The target is a bacterial SCP2 domain-containing protein.

Target sequence: MRFLTAEWVDALDAALDAAHDVAEATRGIELVVQQEIHFAPEGDSAFHMSFQRGRVSARHGRHAEPDICFSQDYDTAVAIATGRLSAQTAFLQHRLRVQGDVVRLLEYQGALARVADVFAQLRENTEY

Starting minibinder: SKKLSPAQKEEVKKRLLLGAPFLYQMMWSGRPSKKGGKKDKEFQKELKKEQKEAKKSQKEALKILKEAQ

Here is the predicted structure of the unmutated complex.
Amino acid sequence: MRFLTAEWVDALDAALDAAHDVAEATRGIELVVQQEIHFAPEGDSAFHMSFQRGRVSARHGRHAEPDICFSQDYDTAVAIATGRLSAQTAFLQHRLRVQGDVVRLLEYQGALARVADVFAQLRENTEY
Amino acid sequence: SKKLSPAQKEEVKKRLLLGAPFLYQMMWSGRPSKKGGKKDKEFQKELKKEQKEAKKSQKEALKILKEAQ
Repeated sequence: MRFLTAEWVDALDAALDAAHDVAEATRGIELVVQQEIHFAPEGDSAFHMSFQRGRVSARHGRHAEPDICFSQDYDTAVAIATGRLSAQTAFLQHRLRVQGDVVRLLEYQGALARVADVFAQLRENTEY
Repeated sequence: SKKLSPAQKEEVKKRLLLGAPFLYQMMWSGRPSKKGGKKDKEFQKELKKEQKEAKKSQKEALKILKEAQ
């Protein structure tokens, strides 16, 4: 499945739903994290992850009221995901934009780190 | 009190925002692959360095906010 397509987001949602350790780690948080992707092969797109006190979902499209939004070009997203560019470097070069409630995002960083295992699971079946 | 100068507000925002890219990176990259080879190991070493810098920046920003109260 190709990176950041609707199919990829659906696979992410299914993997999040199945991850018991993510559910346990995120019981204390409510957060909506949106990703805006520009210049993808099929045009501009977006998806968002919703954390609802242990329920974690991913949906294609924009959320009405995201708490935080990451914005980047598709090429930047691929470079970060494939280890050719760090997200910090992308941010400092203005290739990754961050808007919203950064303090709340950082307060939840320990719990959100559990999501990393789900993304690692998807990488084996992801085409970049 | 929330009496931060414009320069202090910008410094705090900058330091906290460095932490957000690190969390974003962890979400996208996941755990290091045992099959990643030389390039993956070098990338993970770079990420650890950036994590240390981001945590230091977060602590400094929280210190500024705490002192403003």

None of these binders has been made or assayed, so every structure and binding effect is a prediction.

## Round 1

Binder Gln25 goes to Leu and Arg31 to Phe. The pair is predicted to diminish binding. Neither the starting design nor this more hydrophobic variant docks in a trustworthy way, so contacts cannot explain the drop. The starting design remains the parent.

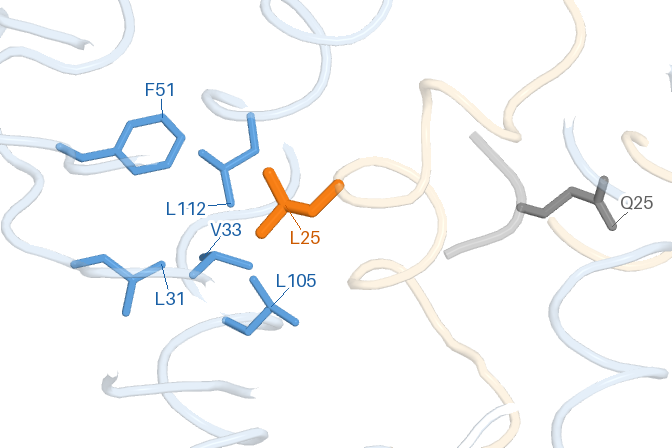
Gln25 to Leu near target Val33, Phe51 and Leu105, with the old binder overlaid on the new pose (old side chain gray, new orange, target residues blue). Dashes in these pictures mark polar contacts in a single prediction; the text goes by what most predictions agree on, which may be fewer bonds.

## Round 2

Ser29 to Pro, in the loop between the binder's helices, leaves predicted binding about level. Proline restricts the backbone, but the binder's placement stays uncertain. The swap is not kept.

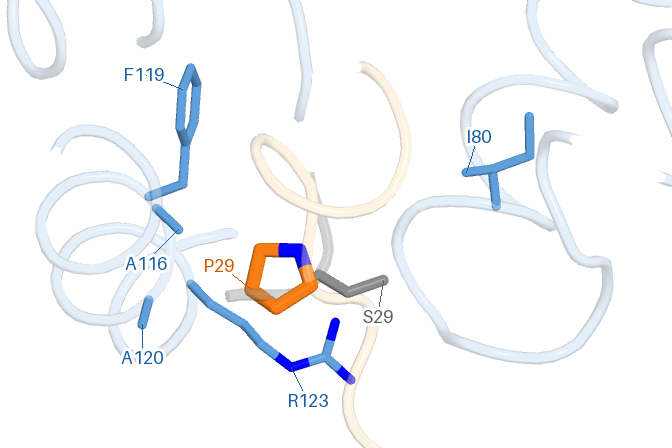
Ser29 to Pro, with target Ile80, Phe119 and Arg123.

## Round 3

Binder Met27 becomes Ile and Ser29 becomes Asp. By the score, the variant is on a par with the parent. There is still no reliable docking to interpret, and both swaps are dropped.

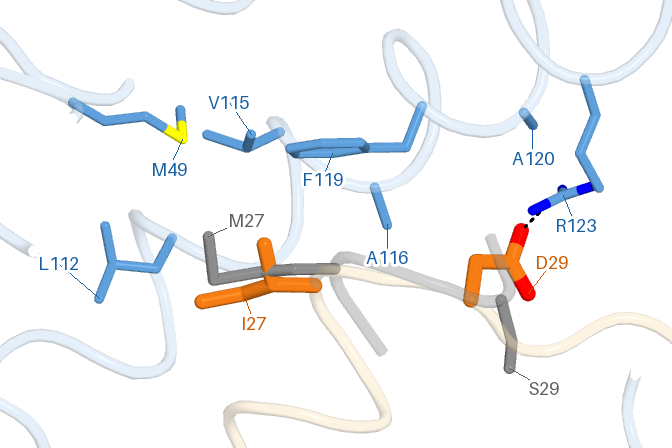
Met27 to Ile and Ser29 to Asp, with target Leu112, Val115 and Arg123.

## Round 4

Pro21 to Ser, in the binder's first helix, is predicted to boost binding. A credible complex now emerges, with Ser21 against target Ala87 and Gln88. Serine restores the backbone NH that proline lacks, which may let the helix take a shape that fits the target. This becomes the parent.

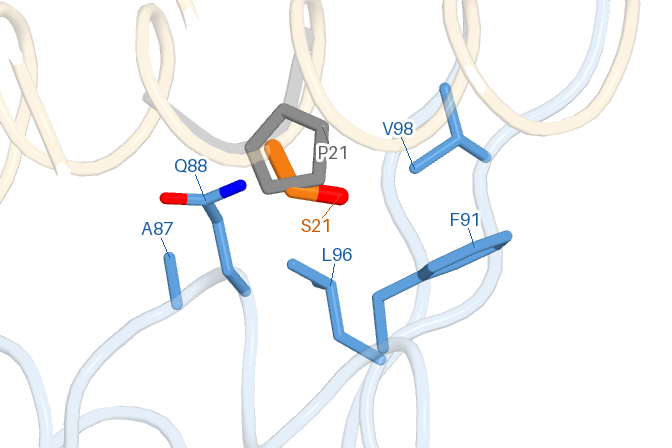
Pro21 to Ser, with target Ala87, Gln88 and Phe91.

## Round 5

Binder Trp28 changes to Asn and Gln58 to Leu, giving a poorer predicted binder. In the parent, Trp28 rests against target Gln35, Phe47, Met49 and Phe119, while Gln58, in the second helix, hydrogen-bonds to target Gln109. The variant no longer docks reliably. Asparagine is small and polar for such a greasy pocket, and leucine cannot make the hydrogen bond, so either could be responsible. The parent stays.

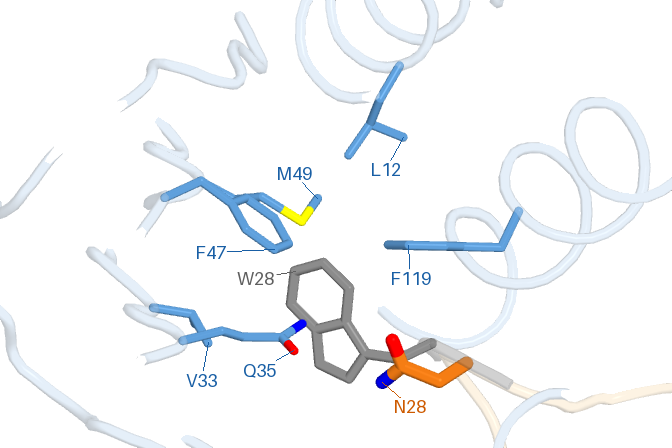
Trp28 to Asn, with target Gln35, Phe47, Met49 and Phe119.

## Round 6

Leu18 to Ile and Met26 to Lys, both in the binder's first helix, make a design that is superior by the score. Ile18 meets target Gln88, Phe91 and Leu92, just as leucine did. Where Met26 only grazed target Ala113 and Ala116, Lys26 lies against Ala113, plausibly using its carbon chain while its charge stays in water. Binder Gln25 also moves its hydrogen bond from the backbone of target Ile80 to that of Leu85. The credit cannot be divided, and both swaps carry forward.

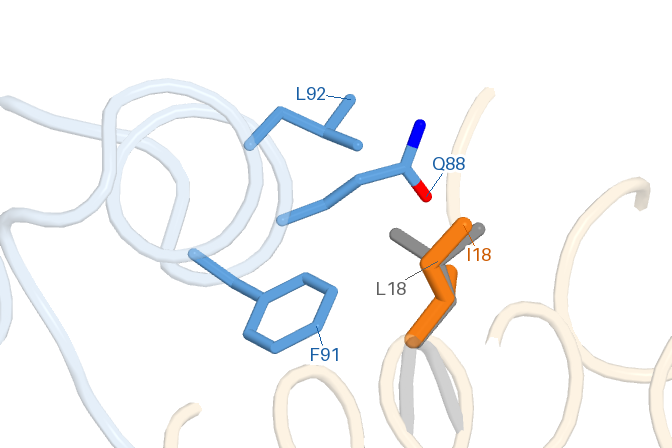
Leu18 to Ile, with target Gln88, Phe91 and Leu92.

## Round 7

Binder Ser29 goes to Asp and Glu50 to Asp. Predicted binding is essentially unchanged. Position 29 loses its backbone hydrogen bond to target Arg123. On the second helix, the shorter Asp50 keeps glutamate's hydrogen bond to target Ser86 and adds contact with Gln88. Gains and losses may cancel, and the parent is retained.

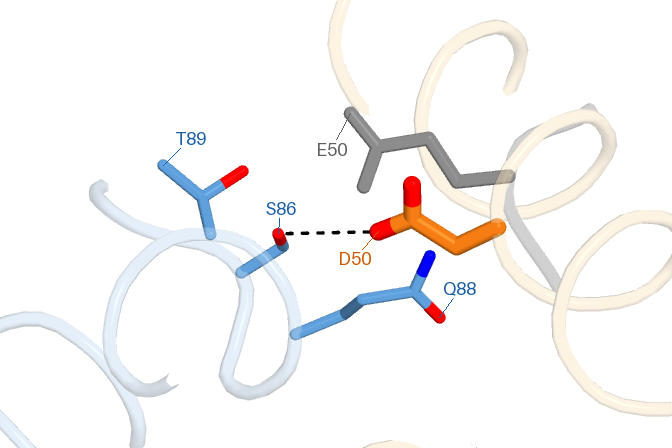
Glu50 to Asp, with target Ser86, Gln88 and Thr89.

## Round 8

With binder Ala20 to Gly and Leu65 to Gln, the variant is far inferior by the score. Both positions only brush the target before and after, 20 around Val102, Leu105 and Leu106, and 65 at Val103. Elsewhere, binder Met27 loses target Leu112 and Gln25 loses its bond to the target backbone. The light contacts at the swapped sites hardly explain so large a fall. Glycine may loosen the first helix, or losing leucine may weaken the binder's own packing. Neither is kept.

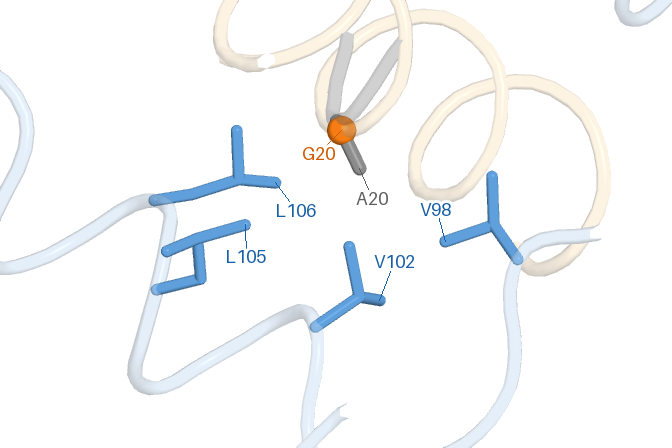
Ala20 to Gly, with target Val98, Val102, Leu105 and Leu106.

## Round 9

Gly30 to Tyr, in the binder's loop, makes no real difference to predicted binding. Glycine skimmed target Ala116, Ala120 and Arg123, whereas tyrosine lies against Thr82 and Gly83. Binder Gln25 and Arg31 lose hydrogen bonds to the target, perhaps offsetting the new contact. The parent is unchanged.

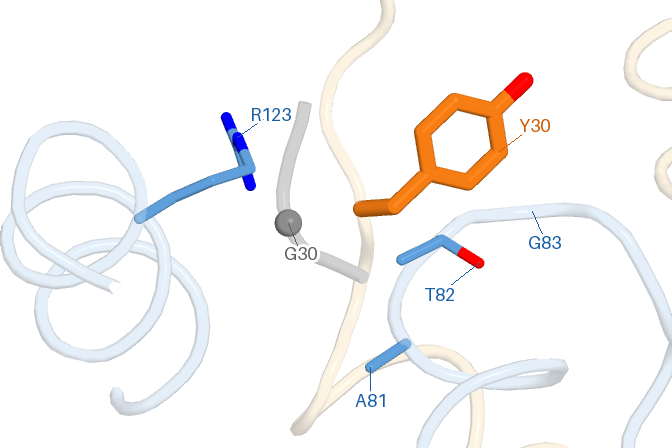
Gly30 to Tyr near target Thr82, Gly83 and Arg123, with the old binder overlaid on the new pose.

## Round 10

Binder Lys14 becomes Tyr and Asp40 becomes Leu. Together they are predicted to diminish binding. Tyr14 sits against target Phe91, which lysine only grazed, but Leu40 loses aspartate's faint contact with target Gly83. The backbone bond from binder Arg31 to target Arg123 also disappears. An added aromatic contact is not enough here, and the pair is discarded.

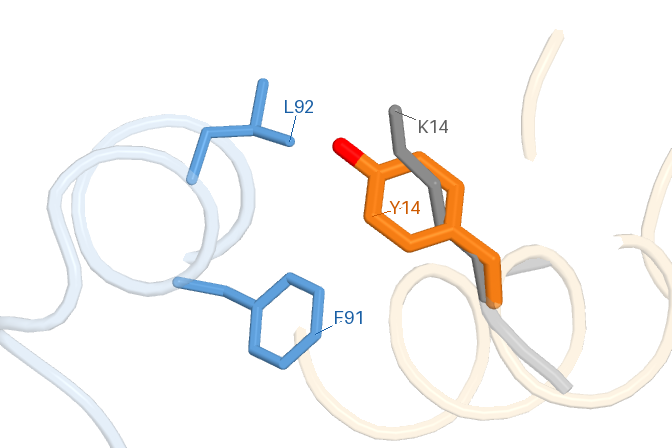
Lys14 to Tyr, with target Phe91 and Leu92.

## Round 11

Leu17 to Gln and Trp28 to Phe, both on the first helix, yield a better predicted binder. Gln17 preserves leucine's contacts with target Phe91 and Val98 and adds a hydrogen bond to the Val98 backbone. Phe28 stays against target Gln35 and Phe119, giving up Trp8 and Phe47 while picking up Met49. The pocket seems to accept a smaller aromatic ring, though neither swap is tested alone. Despite the loss of the bond from binder Gln58 to target Gln109, this is the new parent.

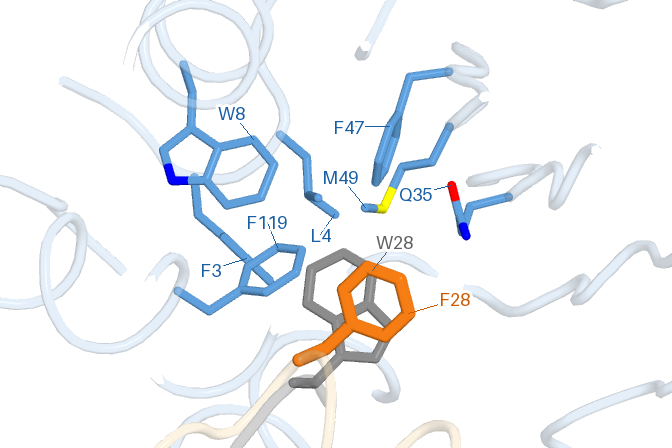
Trp28 to Phe, with target Trp8, Gln35, Phe47, Met49 and Phe119.

## Round 12

The binder swaps are Gln17 to Val, Gly19 to Met and Phe43 to Ser. The result is inferior by the score. Val17 still touches target Phe91 and Val98 but has no side-chain group to bond with the backbone. Met19 reaches target Leu106 more fully than glycine did. On the second helix, Ser43 abandons the patch of target Gly83, Arg84 and Leu85 that phenylalanine covered. These losses probably outweigh the methionine contact, and the parent stands.

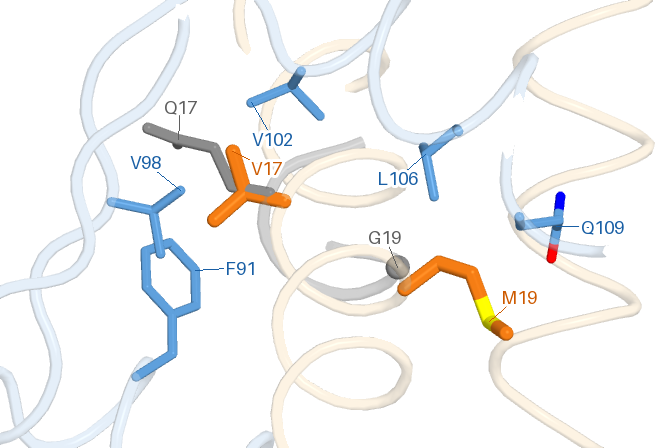
Gln17 to Val and Gly19 to Met, with target Phe91, Val98 and Leu106.

## Round 13

Binder Ser29 goes to Gly, Glu50 to Asp and Lys63 to Gln. The combination is predicted to boost binding greatly. Gly29 keeps the backbone hydrogen bond to target Arg123. Asp50 holds on to target Ser86, settles against Gln88 and bonds to it through the backbone. Position 63 stays clear of the target with either residue. Binder Tyr24 also gains a hydrogen bond to target Gln35.

Asp50 brought no net gain in round 7, when its partner Asp29 lost the Arg123 bond. A flexible glycine may let the loop and second helix seat together, but no swap is isolated. All three carry forward.

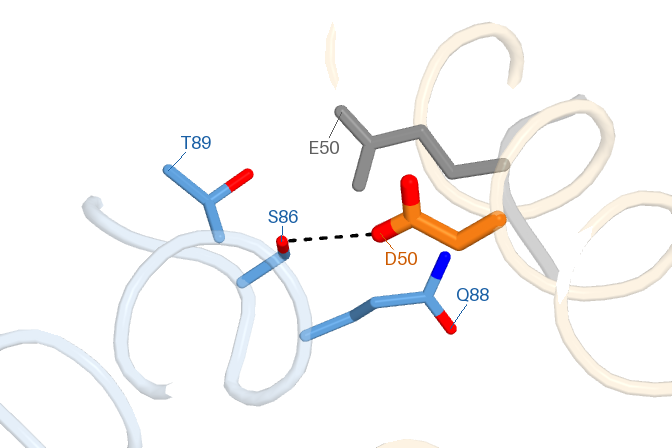
Glu50 to Asp, with target Ser86, Gln88 and Thr89.

## Round 14

Gly30 to Tyr, on the new parent, comes out about even by the score. Binder Gly30 now makes backbone-to-backbone hydrogen bonds with target Ile80 and Ala81. Tyrosine keeps only the Ile80 bond and leans on Thr82 and Gly83. Binder Arg31 gains a salt bridge to target Asp117, while binder Pro32 and Glu53 lose target Gly83 and Gln88, respectively. It looks like an even trade, and glycine stays.

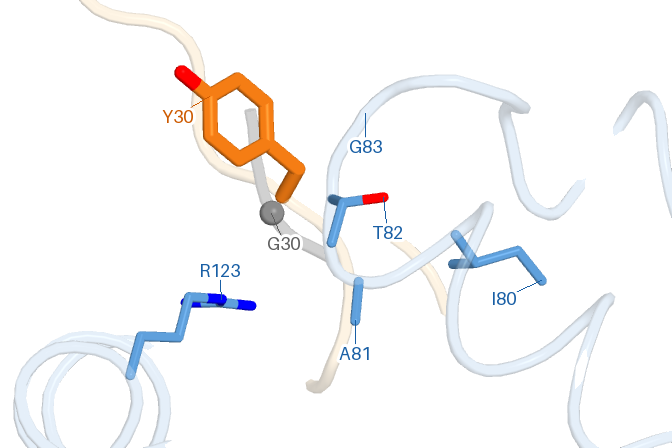
Gly30 to Tyr, with target Ile80, Ala81, Thr82 and Gly83.

## Round 15

Phe22 to Tyr and Gln25 to Asn, in the first helix, produce a much poorer predicted binder. Position 22 shifts from a light touch on target Gln88 to one on Gln109. Asn25 retains glutamine's hydrogen bond to the backbone of target Ala87 and lies against that residue. Meanwhile, binder Ser21, Tyr24 and Lys26 lose target Phe91, Leu96 and Ala113, respectively. The shorter amide may drag the helix out of position, or the added hydroxyl may fit badly. Both swaps are dropped.

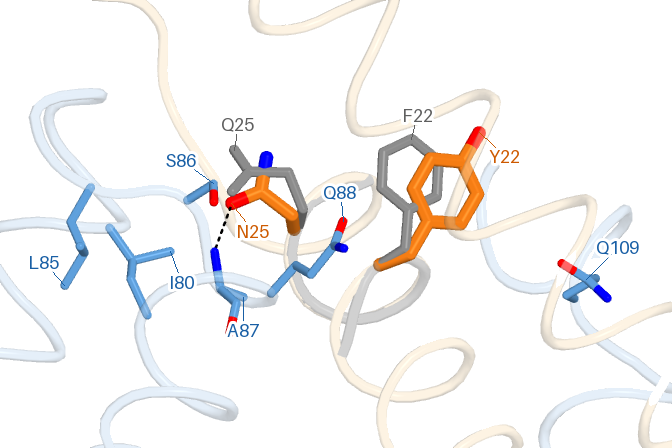
Gln25 to Asn and Phe22 to Tyr, with target Ala87, Gln88 and Gln109.

## Round 16

Binder Gly30 changes to Tyr and Phe43 to Met, and predicted binding holds steady. Tyr30 again trades the bond to target Ala81 for contact with Thr82 and Gly83. Met43 keeps target Gly83 but not Leu85 or Ser86. Since Tyr30 alone is neutral, methionine appears to be an adequate substitute at 43. The parent is kept.

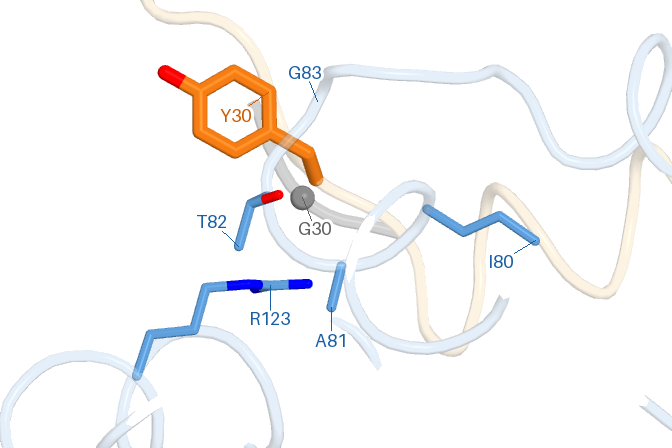
Gly30 to Tyr, with target Ile80, Thr82 and Gly83.

## Round 17

Gly30 to Tyr is paired with Lys34 to Pro in the binder's loop. The variant is neither a better nor a poorer predicted binder. Position 34 makes no lasting target contact either way. Tyr30 touches target Thr82, Gly83 and Arg123, and the salt bridge from binder Arg31 to target Asp117 recurs, but binder Phe28 loses its backbone bond to Arg123. Neither swap is adopted.

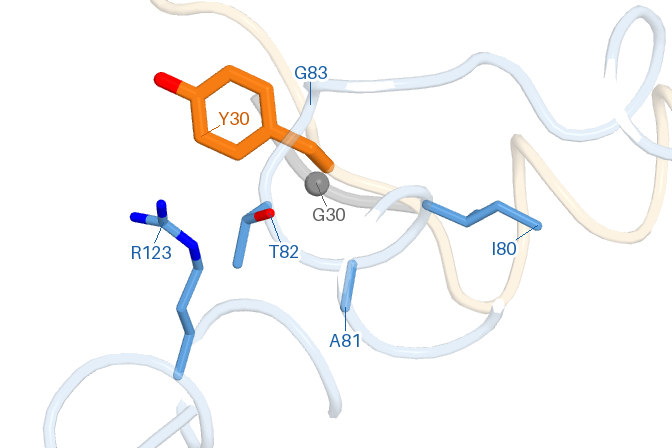
Gly30 to Tyr, with target Thr82, Gly83 and Arg123.

## The final design

The best design is the one from round 13, a far better predicted binder than the start, with a confidently modelled interface. It carries Leu17 to Gln, Leu18 to Ile, Pro21 to Ser, Met26 to Lys, Trp28 to Phe, Ser29 to Gly, Glu50 to Asp and Lys63 to Gln.

Final sequence: SKKLSPAQKEEVKKRLQIGASFLYQKMFGGRPSKKGGKKDKEFQKELKKDQKEAKKSQKEALQILKEAQ

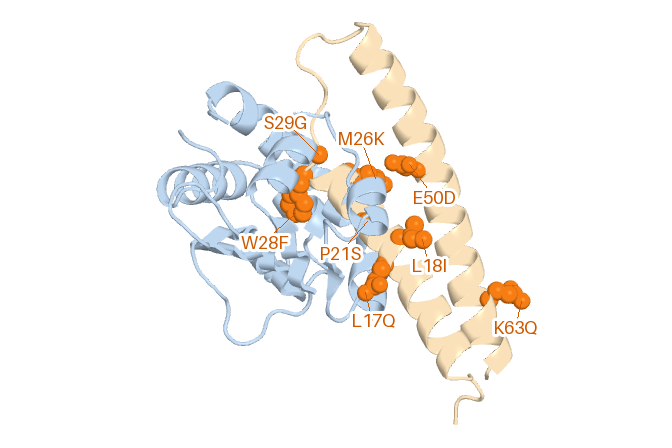
The whole final complex, with the target pale blue, the binder pale orange and side chains that differ from the start as orange spheres.

## What the target wants

The predictions favor a first helix that lays hydrophobic side chains along the target. Binder Leu16 covers target Val102 and Leu106, Ile18 covers Phe91 and Leu92, and Leu23 and Met27 share Leu112. An aromatic at binder position 28 suits the pocket at target Met49 and Phe119. Polar groups fit where they find partners: binder Gln17 and Gln25 reach the target backbone at Val98 and Ala87, and Tyr24 bonds to target Gln35 and Gln72. Serine is preferred to proline at binder position 21.

In the loop, the favored binder Gly29 and Gly30 hold target Arg123, Ile80 and Ala81 through backbone bonds, and tyrosine at 30 brings no net gain. The second helix offers a large hydrophobic residue at 43 to target Gly83, while binder Glu46, Asp50, Glu53 and Gln58 hydrogen-bond to target Thr89, Ser86, Gln88 and Gln109.

Besides proline at 21, the predictions argue against small polar residues at binder positions 28 and 43, glycine at 20 and replacing Gln25. Those warnings come from combined swaps and are correspondingly less certain.